# Side-chain edits in a minibinder for a DUF1956 domain-containing protein

The target, a DUF1956 domain-containing protein from a Deltaproteobacteria bacterium: MFKNAAADISTTGTEKRLLEAAGEIFAEYGYRAATVRQICERAAANIAAVNYHFGDKEGLYMAVLRAVHNAHVEKYPPTLGLPAGATPEQRLRAYIRSLLYRIFDEGRPGWHTKIMAREMMEPTRALDMLVEEGARPLHQDLASIVRDLLGSKATDEAVRLCTLSILGQGVYYRRARPVISRLYPHQKYGPKEIEGIAEHITQFSLLALKGLAKKVESPGFRRCQNANQSQRGKYL

The starting binder, 74 residues long: SERERHKAFKRFEGRLRFAYFQFKVYLREVLLWAEKEGGLTPADRRAIAKLKARFGRKKAKITRLYRRELRALQ

In silico complex, binder last:
Amino acid sequence: MFKNAAADISTTGTEKRLLEAAGEIFAEYGYRAATVRQICERAAANIAAVNYHFGDKEGLYMAVLRAVHNAHVEKYPPTLGLPAGATPEQRLRAYIRSLLYRIFDEGRPGWHTKIMAREMMEPTRALDMLVEEGARPLHQDLASIVRDLLGSKATDEAVRLCTLSILGQGVYYRRARPVISRLYPHQKYGPKEIEGIAEHITQFSLLALKGLAKKVESPGFRRCQNANQSQRGKYL
Amino acid sequence: SERERHKAFKRFEGRLRFAYFQFKVYLREVLLWAEKEGGLTPADRRAIAKLKARFGRKKAKITRLYRRELRALQ
């Protein structure tokens, strides 16, 4: 390292205070309304420290979003402690469990959830960063598992659609929570229920992938699938 | 300007720290399993090599972006 700027930079006490204060302020007021002055007052830090550590307000905002992402992944890594030689089925189960633990984790500061929700509702340039630097690696991990389960003949399109389908099953619990609560008012989300949902999504997805793997090995798969789709529009 | 160069450097630094942290998380998982199993297997070594290669590609991309940003300031 000796001169490696990224590898050995530890977060200082001032840097940590600024990140937490900024996270709270950005979550409370939104990016545009929040000021560096408000953040520094909350953090008991000099305004020059923001420039020194983060460059500017946007740099501070991106650092906060990176810290939130890192906290999620560190607590519930997609491997969930499995060895490198684990089977694709085991890797899928771990991935889905880790995804659901992240979705249902109530132990994080409330501003973590709120700042992310704000970014999704009113995207800034930081969303491009989160997708490219944070979400894409996680997506590629799942896509790799899906490709292993579909087999070497799987098209990129099949891998993409299956990967999004699996993610959608889990992410729906986060995005549509108010709807789900009204449809199923007695549904609980304790540890037993979370494990049950994770196992259901895993088994549902494995059955689908194994069935599609058999069809993908057939030379005519793409044409047969597309033909079925074109017939559905006739009834509307 | 000196301020614009500083901001470009802080963007570069932020990108690298983020990529390196993610690399460390995955590497830690492999090493924890190897410790439990009494050492690195060939599969563990291949996984570590893949992680290093992935981080190397990210580092190269981030460095190219930084150099491009610096040229735009000249």

The site ran from target Glu15 and residues 51–56, across helical stretches at 66–74 and 129–141, to a loop at 77–85. The binder laid its first helix along this surface, with its second helix reaching target Glu132 and Asp141.

All structures here were modeled, so every effect on binding is a prediction rather than a measurement. Each trial edited the parent sequence, meaning the best binder so far, and was compared with it.

## The middle of helix 1 and the start of helix 2

Trial 1 put methionine in place of Phe18, which packed against target Arg66, His69, Asn70, Glu133 and Gly134. The result was a large predicted loss, and the edit was dropped. The variant could not be placed reliably on the target. A flexible chain probably could not fill this spot as a flat ring did.

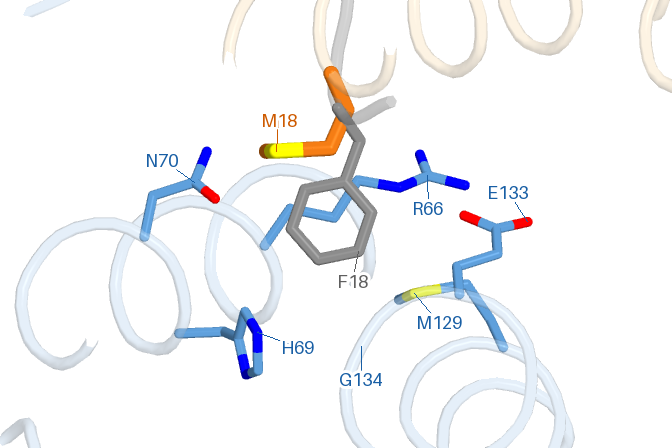
Methionine in place of Phe18, overlaid on the parent's pose near target Arg66, His69, Asn70 and Glu133, with the old side chain gray, the new one orange and target residues blue. Each close-up shows one of several predicted models, with close polar atoms joined by dashes; a bond that most other predictions lack is treated as absent in the text.

Trial 2 tried arginine in place of Ala43, a helix 2 residue that only grazed target Ala84. This was computed to be favorable and entered the parent sequence. Arg43 lay against both Ala84 and Gly85, suggesting that its length let it cover more of the target loop.

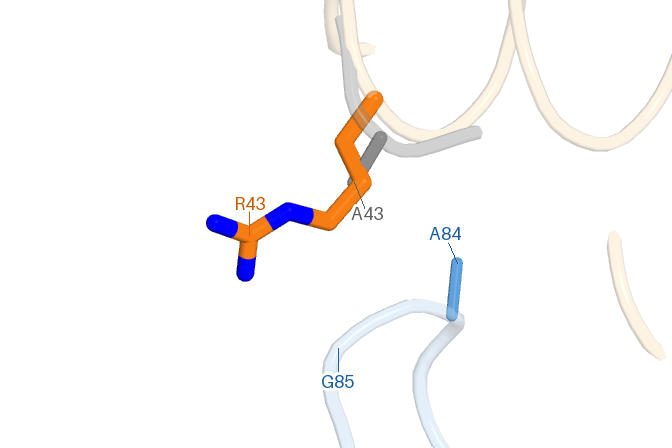
Arginine in place of Ala43, beside target Ala84 and Gly85.

Trial 3 combined arginine in place of Lys7, valine in place of Phe18 and asparagine in place of Lys58. Lys7 had packed against target Gly55 and Asp56, forming a salt bridge with the latter. Phe18 had occupied its central spot, and Lys58 had brushed target Pro137. The set was predicted to destabilize the complex severely and was discarded. No dependable binding mode emerged. Losing the ring was a plausible cause, though the edits were not separated.

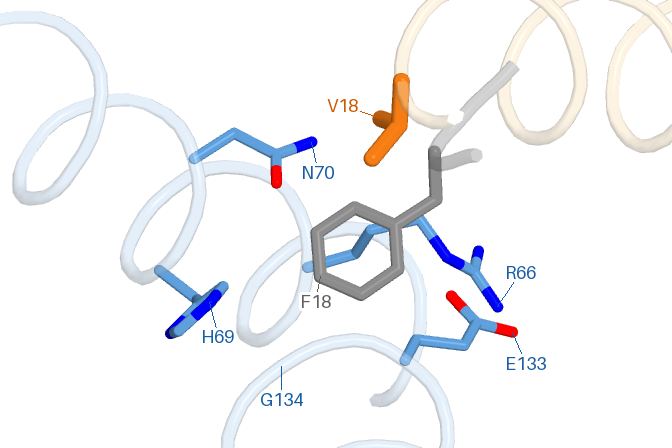
Valine in place of Phe18, with target Arg66, His69, Asn70, Glu133 and Gly134.

## Positions facing the target's N-terminus and loops

Trial 4 placed valine at the position of Lys24, which had no lasting contact with the target. The edit was expected to hurt and was not kept. Val24 packed against target Ala5 and Ala6, and binder Tyr20 against target Ile9, but binder Arg28 lost its hydrogen bond to the backbone of target Glu74. Contacts with the target's N-terminal end apparently did not make up for that.

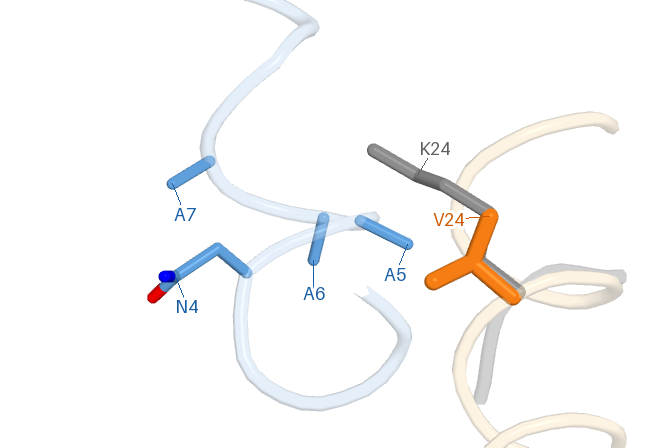
Valine in place of Lys24, near target Asn4, Ala5, Ala6 and Ala7.

Trial 5 introduced leucine in place of Arg3, tyrosine in place of Lys7 and tyrosine in place of Phe21. Arg3 had skimmed target Asn51 and Gly55, Lys7 had paired with target Asp56, and Phe21 had rested on target Asn70 and Glu74. Together they were computed to be strongly unfavorable, so the parent sequence stood. The binder's position became uncertain. Removing a charge pair or crowding in a hydroxyl could each have contributed.

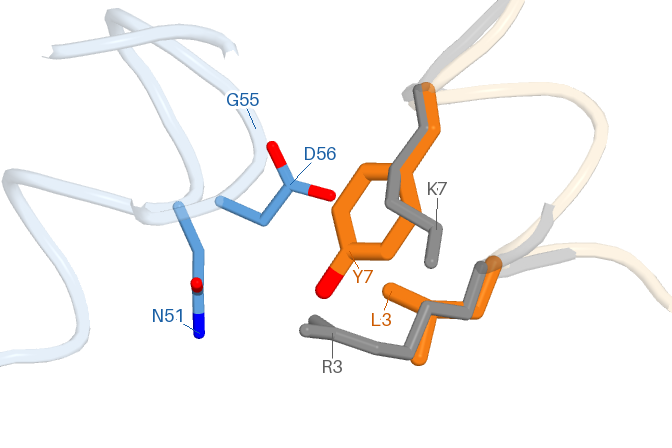
Tyrosine in place of Lys7 and leucine in place of Arg3, near target Asn51, Gly55 and Asp56.

Trial 6 used tyrosine in place of Arg43, which lay against target Ala84 and Gly85. The predicted loss was large, and arginine stayed. The binder shifted, Tyr43 made no consistent contact, and binder Tyr26 came away from target Thr79. A rigid ring may have fitted this loop less readily than either flexible arginine or small alanine.

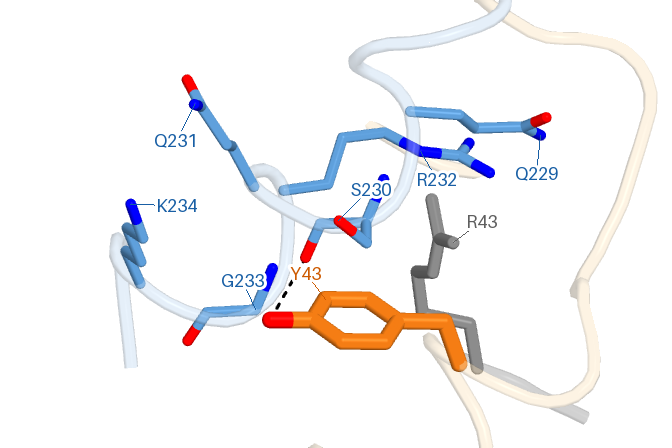
Tyrosine in place of Arg43, with the old binder overlaid on the new pose and target Gln229 through Lys234 drawn.

## Around target Glu74 and Ala84

Trial 7 put leucine in place of Arg28, which formed a salt bridge with target Glu74 and a hydrogen bond to its backbone. This was expected to hurt badly and was rejected. Modeling gave no trustworthy complex, plausibly because leucine could supply neither polar interaction.

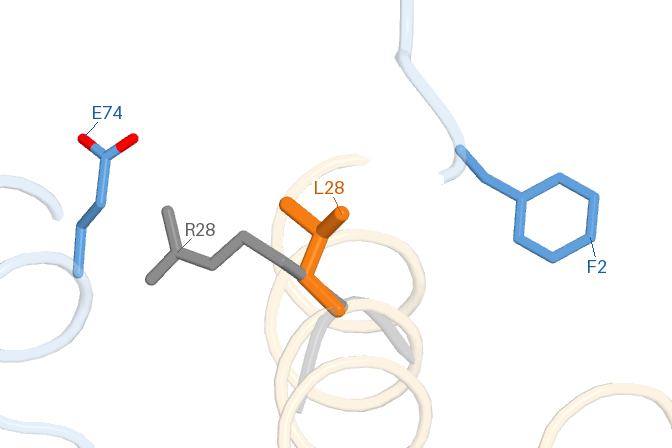
Leucine in place of Arg28, overlaid on the parent's pose with target Phe2 and Glu74.

Trial 8 tested isoleucine in place of the same Arg28, the partner of target Glu74. It too was predicted to destabilize the complex greatly and was set aside. Again no placement was convincing. The similar outcome for two hydrophobic shapes suggested that arginine's charge and reach were what mattered.

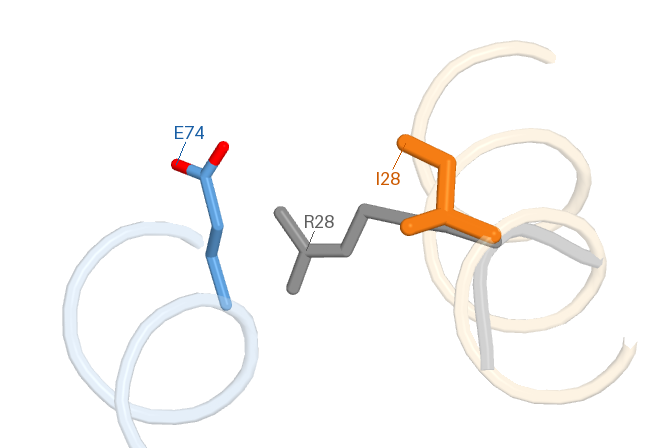
Isoleucine in place of Arg28, overlaid on the parent's pose beside target Glu74.

Trial 9 brought in serine in place of Asp44, which had only a marginal contact with target Ala84. A predicted gain followed, and Ser44 joined Arg43 in the parent sequence. Serine had no regular target partner, and binder Tyr26 stopped packing against target Asp141. These contacts did not explain the gain.

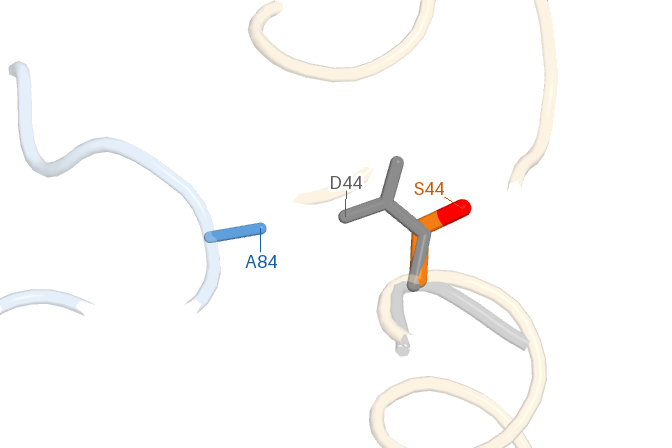
Serine in place of Asp44, near target Ala84.

## The face of helix 1 and the body of helix 2

Trial 10 tried lysine in place of Arg17, which made a salt bridge with target Glu15. The edit was computed to be neutral, and the parent sequence was retained. Lys17 held no persistent contact, while binder Lys7 regained its salt bridge with target Asp56. One charge pair may have offset the other.

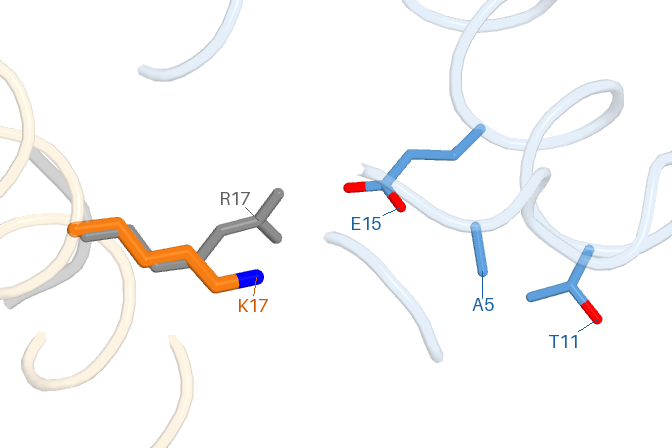
Lysine in place of Arg17, with target Ala5, Thr11 and Glu15.

Trial 11 combined tyrosine in place of Phe18, arginine in place of Tyr26 and phenylalanine in place of Glu37. Phe18 had its five target neighbors, Tyr26 packed against target Pro78 and Thr79 and hydrogen-bonded to Asp141, and Glu37 had no stable partner. The combination was computed to be highly unfavorable and was dropped.

Tyr18 hydrogen-bonded to target His69 but left Gly134. Arg26 formed a salt bridge with target Asp141 but gave up the loop packing, and Phe37 found no partner. Binder Gln22 and Glu29 gained hydrogen bonds to target Asn70 and Thr79, respectively. Meanwhile binder Arg15 and Gln22 lost their polar links to target Glu133, and binder Val25 left target Glu74. The new bonds seemingly failed to repay these losses, though no single edit could be blamed.

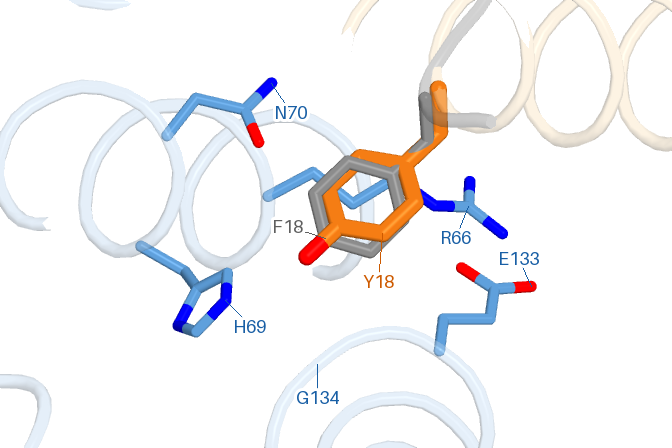
Tyrosine in place of Phe18, among target Arg66, His69, Asn70, Glu133 and Gly134.

Trial 12 put isoleucine in place of Leu51, a helix 2 residue without sustained target contact. It was expected to hurt and was not adopted. Ile51 also stayed clear of the target. Binder Tyr26 regained packing against target Asp141 but left Thr79, and binder Val25 left target Glu74 and Pro77. Altered packing between the binder's helices may have moved these residues.

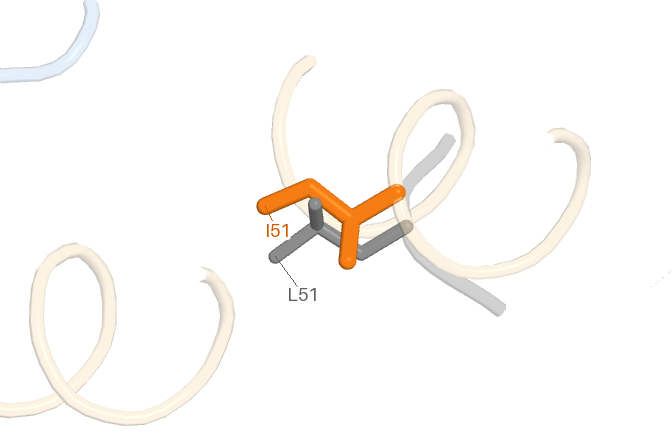
Isoleucine in place of Leu51, with no target residue near enough to draw.

Trial 13 introduced proline in place of Lys7, leucine in place of Phe9 and isoleucine in place of Lys61. Lys7 had rested on target Gly55, Phe9 had no enduring contact, and Lys61 had formed a salt bridge with target Glu132. The set brought a large predicted loss and was discarded. No clear docking arrangement remained. Proline could have disrupted helix 1, and isoleucine could not pair with glutamate, but their effects were not isolated.

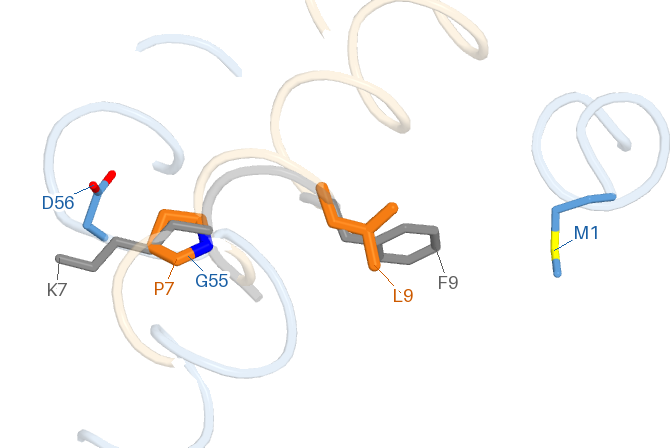
Proline in place of Lys7 and leucine in place of Phe9, with target Met1, Gly55 and Asp56.

## Helix 2 and the flanks of the interface

Trial 14 used valine in place of Phe55, which did not consistently touch the target. This was predicted to destabilize the complex, so phenylalanine stayed. Val55 had no steady partner either, yet binder Val25 and Tyr26 lost their packing against target Pro77 and Thr79, respectively. The larger ring may have supported helix 1 from behind.

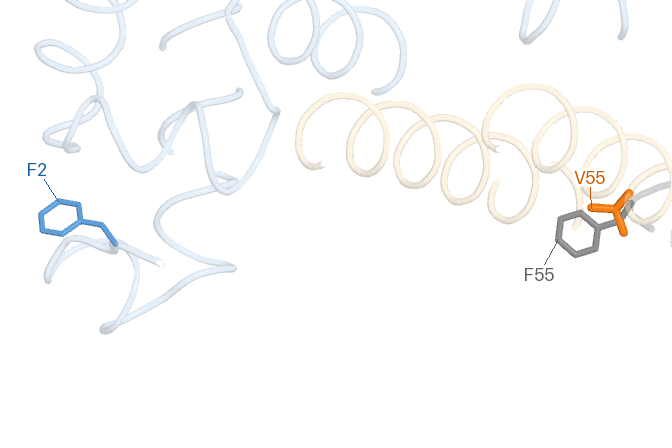
Valine in place of Phe55, with target Phe2.

Trial 15 combined alanine in place of Arg43, isoleucine in place of Leu51 and arginine in place of Lys58. Arg43 had covered target Ala84 and Gly85, Leu51 had stood clear of the target, and Lys58 had just reached target Pro137. The set was predicted to stabilize the complex and became the parent sequence.

Ala43 packed against target Ala84 alone, Ile51 stayed out of contact, and Arg58 hydrogen-bonded to the backbone of target Glu133. Binder Tyr26 exchanged packing on target Thr79 for Asp141, and binder Val25 left target Pro77. The new hydrogen bond was a tempting explanation, since earlier predictions had preferred Arg43 and Leu51. However, Arg58 was never tested alone, so the gain belonged to the combination.

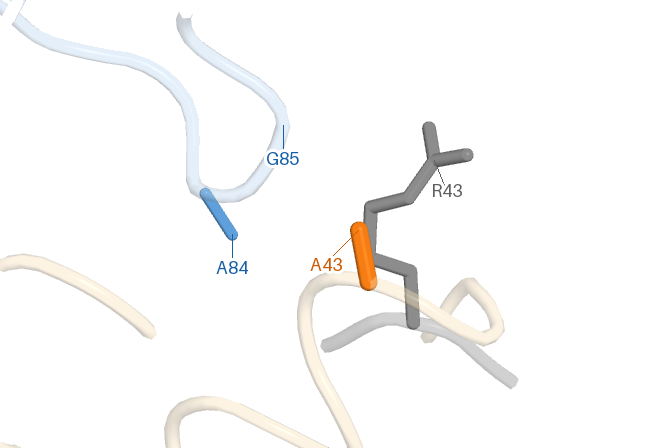
Alanine in place of Arg43, beside target Ala84 and Gly85.

Trial 16 tried asparagine in place of Arg15, methionine in place of Lys24 and lysine in place of Trp33. Arg15 had packed against target Glu133 and formed a salt bridge with it, despite lying near the like charge of target Arg66. Lys24 had no fixed partner, and Trp33 had covered target Leu82 and Pro83. The edits were expected to hurt greatly and were rejected. The model could not settle on a complex, perhaps because a charge pair and a hydrophobic contact were removed together.

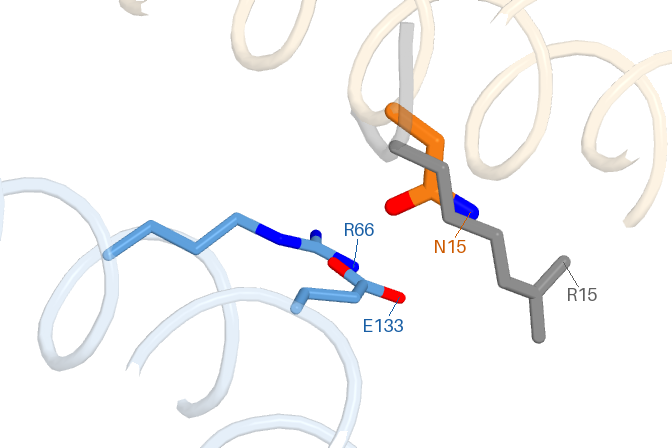
Asparagine in place of Arg15, overlaid on the parent's pose with target Arg66 and Glu133.

## What the target wants from a binder

The best design came from trial 15: SERERHKAFKRFEGRLRFAYFQFKVYLREVLLWAEKEGGLTPASRRAIAKIKARFGRRKAKITRLYRRELRALQ

It differed from the start at Ser44, Ile51 and Arg58. Its predicted binding was far better, and its interface was modeled with confidence.

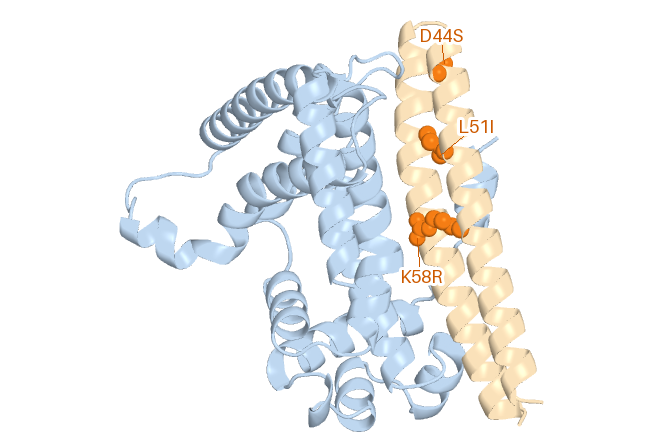
The whole final complex, with the target pale blue, the binder pale orange and the side chains that differ from the start as orange spheres.

The predictions favor phenylalanine at binder position 18, against target Arg66, His69, Asn70, Glu133 and Gly134. Binder Phe21, Val25, Tyr26 and Trp33 extended the packing from target Asn70 to Pro83, although none was edited alone.

Around this packing, the models favor positive side chains facing the target's acids: binder Lys7 with Asp56, Arg15 with Glu133, Arg54 with Asp141 and Lys61 with Glu132. Binder position 17, near target Glu15, accepted either arginine or lysine. Binder His6, Lys10, Gln22 and Arg58 added hydrogen bonds to the target backbone. Arginine was strongly preferred at binder position 28, though its contacts with target Glu74 did not persist in the best design.

Near target Ala84, the predictions favor arginine or alanine at binder position 43 and serine over aspartate at 44. They argue against methionine at 18, valine at 24, leucine or isoleucine at 28, tyrosine at 43 and valine at 55. Isoleucine at 51 was favored only in combination, so even edits away from the target are best judged alongside the rest of the sequence.